# Designing a minibinder for the LTD domain of human prelamin-A/C

This site on the LTD domain of human prelamin-A/C posed a mixed chemical problem. It consisted mostly of loops, where prolines and aromatic rings lay among lysines, so a helical binder had to cover nonpolar surface while accommodating positive charges and exposed backbone.

Target sequence: SSFSQHARTSGRVAVEEVDEEGKFVRLRNKSNEDQSMGNWQIKRQNGDDPLLTYRFPPKFTLKAGQVVTIWAAGAGATHSPPTDLVWKAQNTWGCGNSLRTALINSTGEEVAMRKLVR

Starting 70-residue binder: NRARILSLLREIRELLQAAAEYEAEVRRAQRQAGRQERRQQQLELDSAMDYLRARIREALNEIIAILRQQ

Backbone model:
């Protein structure tokens, strides 16, 4: 059975893709302006599992129109900033029937989300 | 042009300052942490430094490219 997907974006950066097997989360700056994302977070809720929190490096900037992929450590990807970041402390983003991925800005506000439900 | 090169040099200085400040912050937190937490904090520090180094390298390469166009 395939996932239904629901997304919301209030700012410049969207959660563009969430890997169903927990390998990565991909963000896109949909605007024509660069976005400073130092200390922003991605929060991942898989069903009733404990919340996962990824923190962006200080001074991280996502340029206009560009994407960044945040890979779990177990995905086998190479850390290649600025386009590919590896979350070395986390083996998987996780799997399940309800996968909610949210982008949190520096003041703690949720500015984007993508939810996969099956 | 000269203004663009100065801007890139300023950016490099700011990135170096951010790297030093973040490392100090992590080291302070590690003094309060257990072994497993210190290891997780170290992995996050290493990843952040890799990102900051990549940003500095990109800025330097842009300066070099500007100078080669002259």

All structures and binding outcomes here were computational estimates, and none was measured. Each design was made from the best one so far, called the template, and compared with it. Edited residues always belonged to the binder.

## 1. Gln40 to Asp

Gln40, on the binder's second helix, rested against target Ala89. With Asp introduced, predicted affinity rose sharply, and this design became the template. Asp40 only grazed Ala89, but binder Ser47 now met target Lys88 and hydrogen-bonded to the target's Val86 backbone, while binder Tyr51 reached target Leu85. The shorter side chain may have let the helix settle differently.

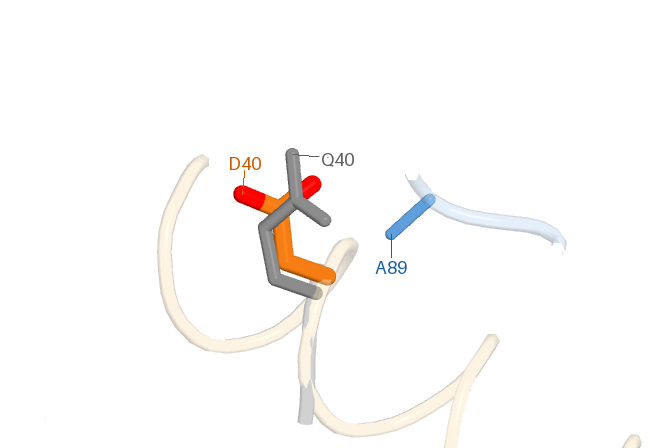
Gln40 to Asp beside target Ala89, with the old side chain gray, the new one orange and target residues blue. Here and below, any dashes link polar atoms that lie close in one sampled model; the text counts only contacts that most of the models share.

## 2. Tyr51 to Trp

Tyr51, on the second helix, touched target Pro57, Phe60, Pro82 and Leu85 and hydrogen-bonded to the Thr61 backbone. The Trp mutant was expected to bind less avidly than the template and was dropped. Trp bonded to the Pro82 backbone instead, and binder Arg55 lost its hydrogen bond to the target's Lys59 backbone. The larger ring, lacking a hydroxyl, probably disturbed this polar arrangement.

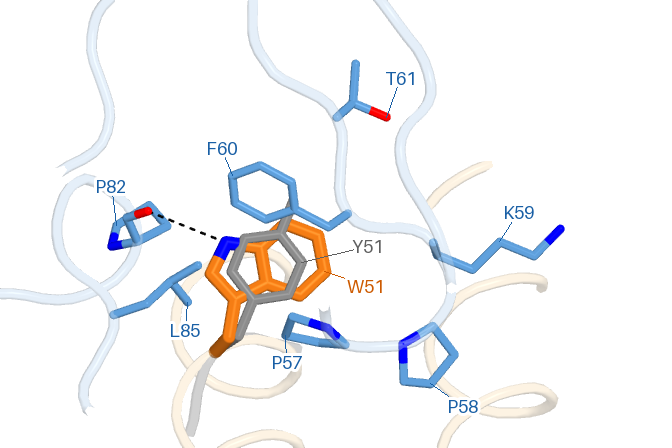
Tyr51 to Trp among target Pro57, Phe60, Thr61, Pro82 and Leu85.

## 3. Ser7 to Ala, Ser47 to Glu and Glu58 to Met

Ser7 had no lasting contact, Ser47 engaged target Val86 and Lys88, and Glu58 brushed target Lys63 and Pro82. Predicted affinity was compromised, so the template stayed. Glu47 lay against target Trp87 and Lys88, moving its backbone bond to Lys88, and Met58 met Pro82. Binder Asp50 lost its salt bridge to Lys88, a possible cost of the combination.

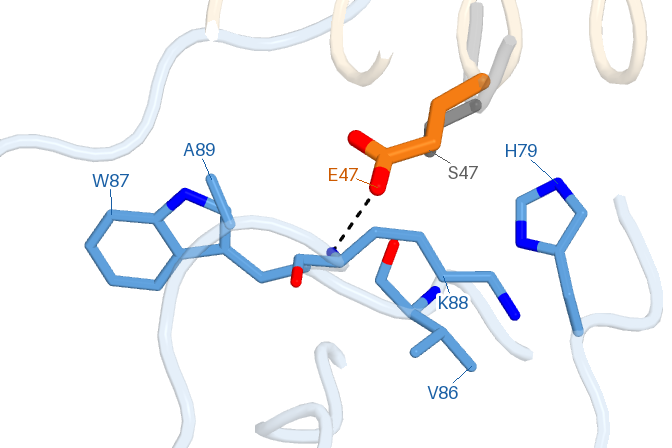
Ser47 to Glu near target Val86, Trp87 and Lys88.

## 4. Glu58 to Met

Glu58, at the fringe of target Lys63 and Pro82, was now edited alone. With Met, the modelled binder gripped the target about the same, and the edit was not kept. Met58 leaned on Pro82 without evident benefit, suggesting that the loss in design 3 involved the other edits.

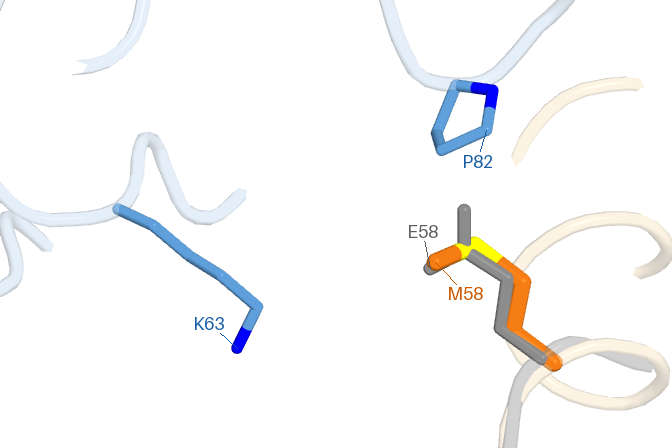
Glu58 to Met near target Lys63 and Pro82.

## 5. Leu15 to Tyr, Glu44 to Ile and Asp46 to Gln

Leu15, on the first helix, lay against target Lys59. On the second, Glu44 had no regular partner and Asp46 skimmed target Lys88. With these edits introduced, predicted affinity fell steeply, and they were discarded. The binder could not be placed reliably, so no contacts could explain the loss.

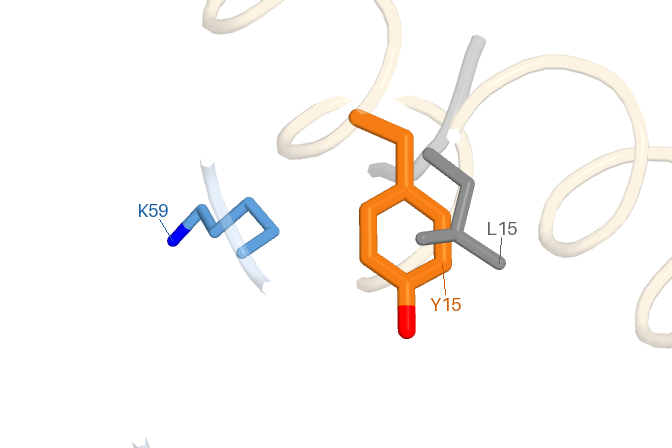
Leu15 to Tyr with target Lys59.

## 6. Glu44 to Leu

Glu44 made no persistent contact with the target. The Leu mutant was predicted to bind far less avidly, leaving the template in place. Leu44 scarcely reached target Arg55, which formed a salt bridge with binder Glu25. The contacts that binder Ser47 and Tyr51 had gained in design 1 disappeared, suggesting an unfavorable shift of the helix.

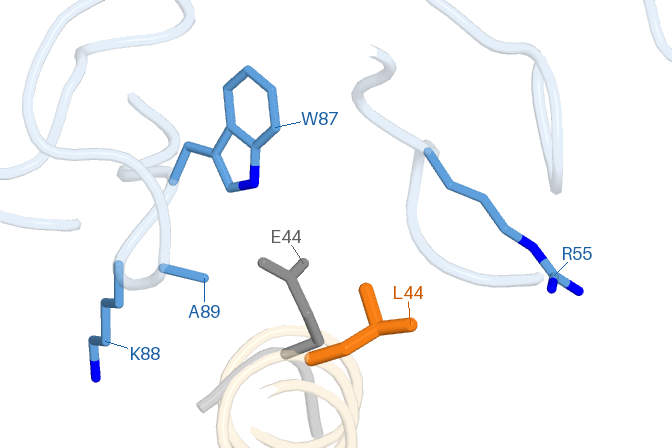
Glu44 to Leu near target Arg55, Trp87 and Lys88.

## 7. Asp50 to Glu

Asp50, on the second helix, formed a salt bridge with target Lys88. Predicted affinity with Glu was slightly improved, making this the new template. The bridge remained and no contacts changed, although the extra methylene may have eased the carboxylate's reach.

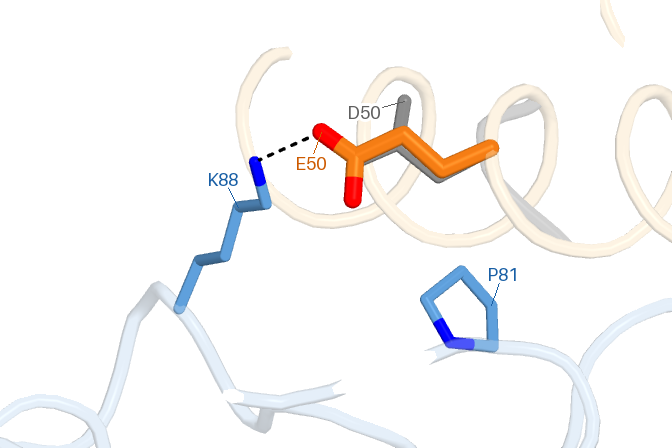
Asp50 to Glu near target Pro81 and Lys88.

## 8. Asp40 to Met, Tyr51 to Trp and Leu52 to Trp

Asp40 touched target Ala89, Tyr51 held the target's Thr61 backbone and nearby nonpolar residues, and Leu52 grazed target Pro58 and Lys59. The modelled interaction lost much strength against the template, which was retained. Met40 still touched Ala89, and Trp52 bonded to the Pro58 backbone. As in design 2, the backbone bonds to Thr61 and Lys59 vanished and binder Arg55 approached the like-charged target Lys63, plausibly explaining part of the loss.

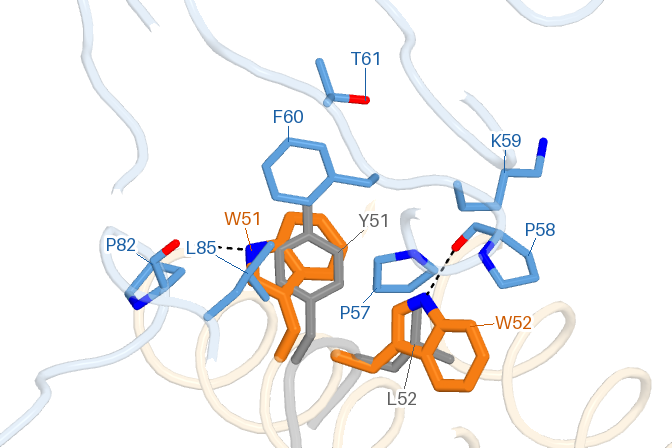
Tyr51 to Trp and Leu52 to Trp among target Pro57, Pro58, Lys59, Thr61 and Pro82.

## 9. Tyr22 to Trp, Leu52 to Trp and Arg55 to Leu

Tyr22, on the first helix, covered target Pro58, Leu52 brushed the same loop, and binder Arg55 bonded to the target's Lys59 backbone. With these edits, the binder's predicted grip was far worse, and none was kept. Both tryptophans met Pro58, while Leu55 touched target Pro82. Leucine's side chain cannot replace arginine's hydrogen bond, though the added bulk may also have mattered.

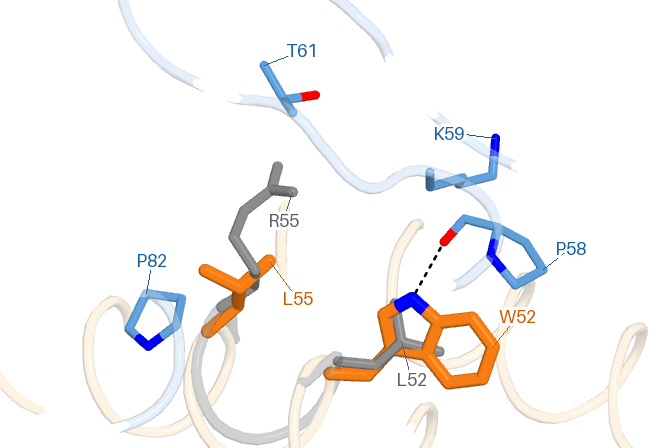
Leu52 to Trp and Arg55 to Leu near target Pro58, Lys59 and Pro82.

## 10. Asp40 to Val

Asp40 sat against target Ala89. With Val introduced, computed affinity held steady, and the template was unchanged. Val kept that contact, so a charge here seemed unnecessary. Binder Ser47 and Glu50 left target Lys88 for target His79, apparently an even trade.

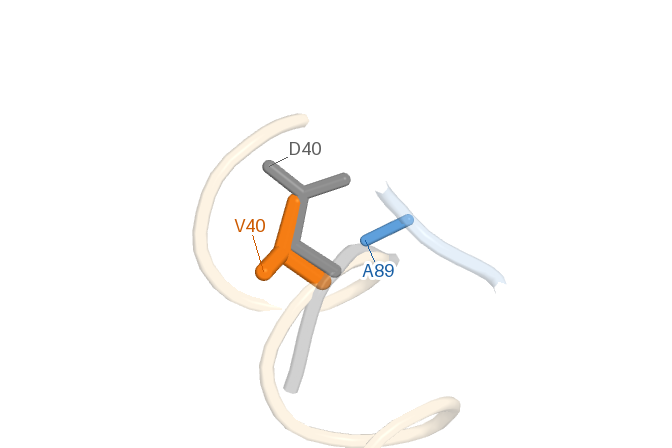
Asp40 to Val beside target Ala89.

## 11. Glu44 to Tyr

In this template, Glu44 lightly touched target Arg55. The Tyr mutant was expected to bind much as the template did and was not adopted. Tyr44 lay against that arginine and hydrogen-bonded to target Trp87, while neighboring binder residues lost contacts. The acid therefore seemed dispensable, and tyrosine's polar tip may have suited this spot better than leucine had.

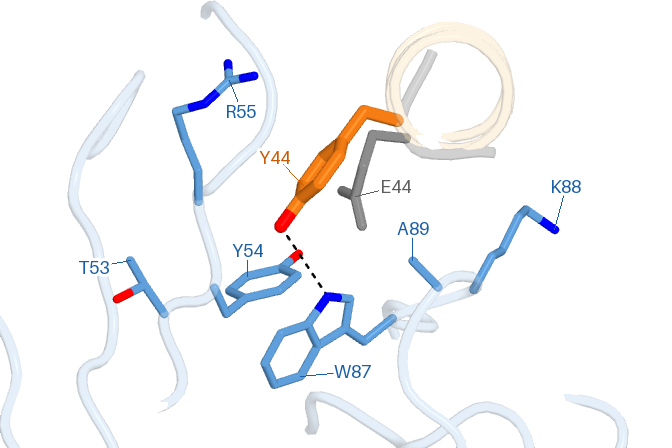
Glu44 to Tyr near target Arg55 and Trp87.

## 12. Asp40 to Val, Ser47 to Gly and Gln69 to Asn

Asp40 touched target Ala89, Ser47 engaged target Val86 and Lys88, and Gln69, near the binder's end, had no stable partner. Predicted affinity was slightly improved, and all three edits entered the template. Val40 stayed on Ala89, while the Gly47 backbone and binder Glu50 hydrogen-bonded to target His79. Removing the serine side chain may have made room, but that edit was never tried alone.

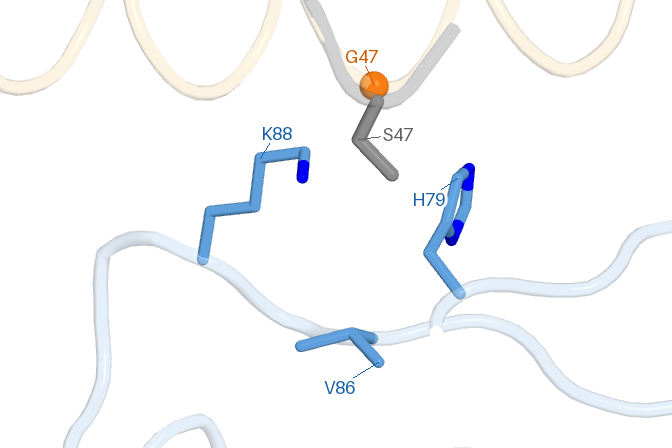
Ser47 to Gly near target His79, Val86 and Lys88.

## 13. Arg53 to Ala

Arg53, on the second helix, had no sustained target contact. The Ala variant's modelled interaction kept the template's strength, and the edit was left out. Alanine also made no lasting contact, consistent with a position outside the interface.

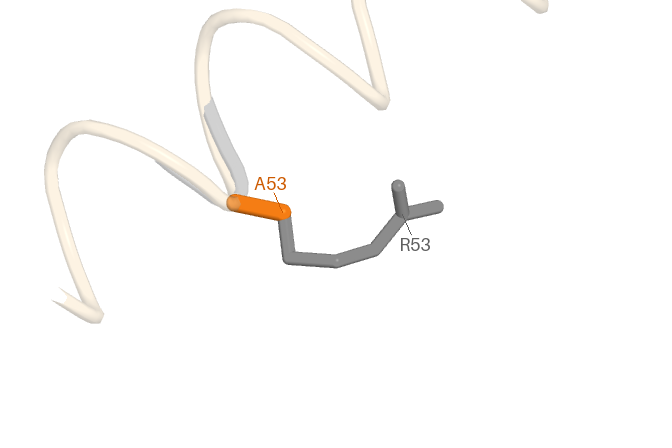
Arg53 to Ala, with no target residue close enough to draw.

## 14. Leu43 to Phe

Leu43, on the second helix, nestled against target Lys88 and Ala89. With Phe, the binder was predicted to grip worse, so Leu stayed. Phe kept those partners, but binder Tyr51 left target Pro82, and binder Glu58 lost the salt bridge it made to target Lys63 in this template. The bulkier ring may have tilted the helix.

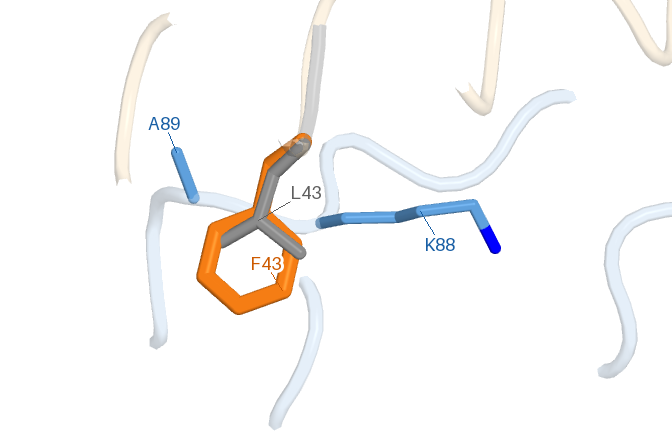
Leu43 to Phe beside target Lys88 and Ala89.

## 15. Glu14 to Ser

Glu14, on the first helix, lacked a consistent target partner. With Ser introduced, predicted affinity held level, and the template stood. Ser14 hydrogen-bonded to target Lys59, but binder Glu50 lost its polar links to target His79 and Lys88, perhaps cancelling the gain.

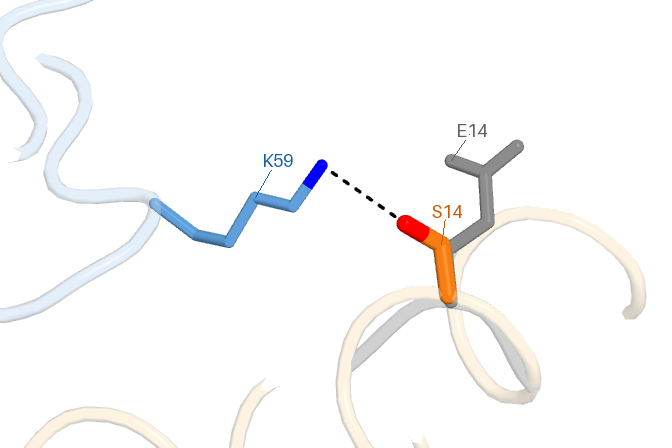
Glu14 to Ser beside target Lys59.

## 16. Ser7 to Ala, Glu58 to Met and Ala65 to Asp

Ser7 and Ala65 lay outside the interface, while Glu58 paired with target Lys63. The mutant was expected to bind about as avidly as the template and was set aside. Met58 rested on target Pro82, possibly offsetting the lost salt bridge.

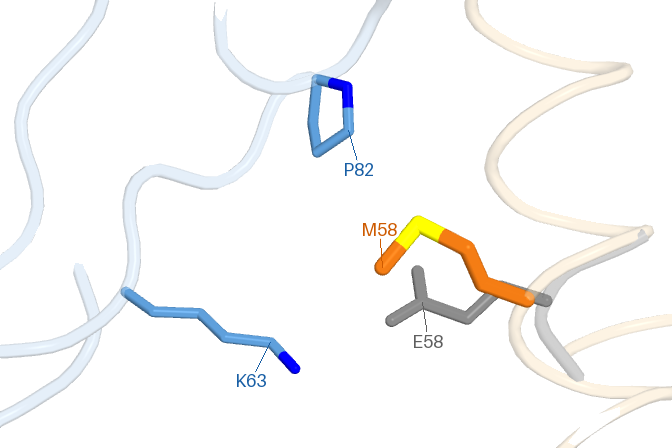
Glu58 to Met with target Lys63 and Pro82.

## 17. Glu58 to Met

Glu58, still bridged to target Lys63, was replaced on its own. Predicted affinity was essentially unaltered, and Glu was retained. Met58 only skimmed target Pro81 and Pro82, so the bridge probably contributed little, as is common for exposed charge pairs.

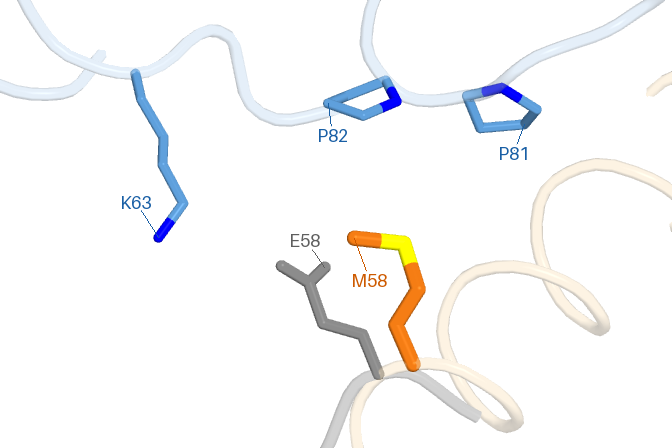
Glu58 to Met near target Lys63, Pro81 and Pro82.

## What the predictions favored

Design 12 was the best overall, with predicted binding far better than the starting binder's. It carried Gln40 to Val, Ser47 to Gly, Asp50 to Glu and Gln69 to Asn.

Final sequence: NRARILSLLREIRELLQAAAEYEAEVRRAQRQAGRQERRVQQLELDGAMEYLRARIREALNEIIAILRNQ

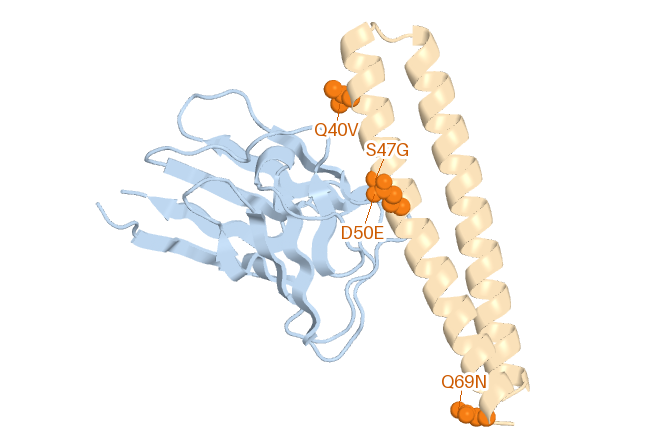
The final complex, with the target pale blue, the binder pale orange and side chains that differ from the start as orange spheres.

The second helix carried most of this confidently modelled interface. At its center, the predictions favored binder Tyr51, whose ring met target Pro57, Phe60, Pro81 and Pro82 while it bonded to the Thr61 backbone, alongside binder Arg55 on the target's Lys59 backbone. From the first helix, binder Leu15, Ala18 and Tyr22 covered target Pro58 and Lys59.

Near target Lys88 and Ala89, the predictions favored a compact Asp or Val at binder position 40, Leu over Phe at 43 and, slightly, Glu over Asp at 50. Gly at 47 suited the design in combination, while binder positions 14, 53 and 58 tolerated the edits tried. The predictions argued against Trp at 51, a branched aliphatic residue at 44, and combinations that added bulky rings while giving up the hydrogen bonds to the target's Lys59 or Thr61 backbone.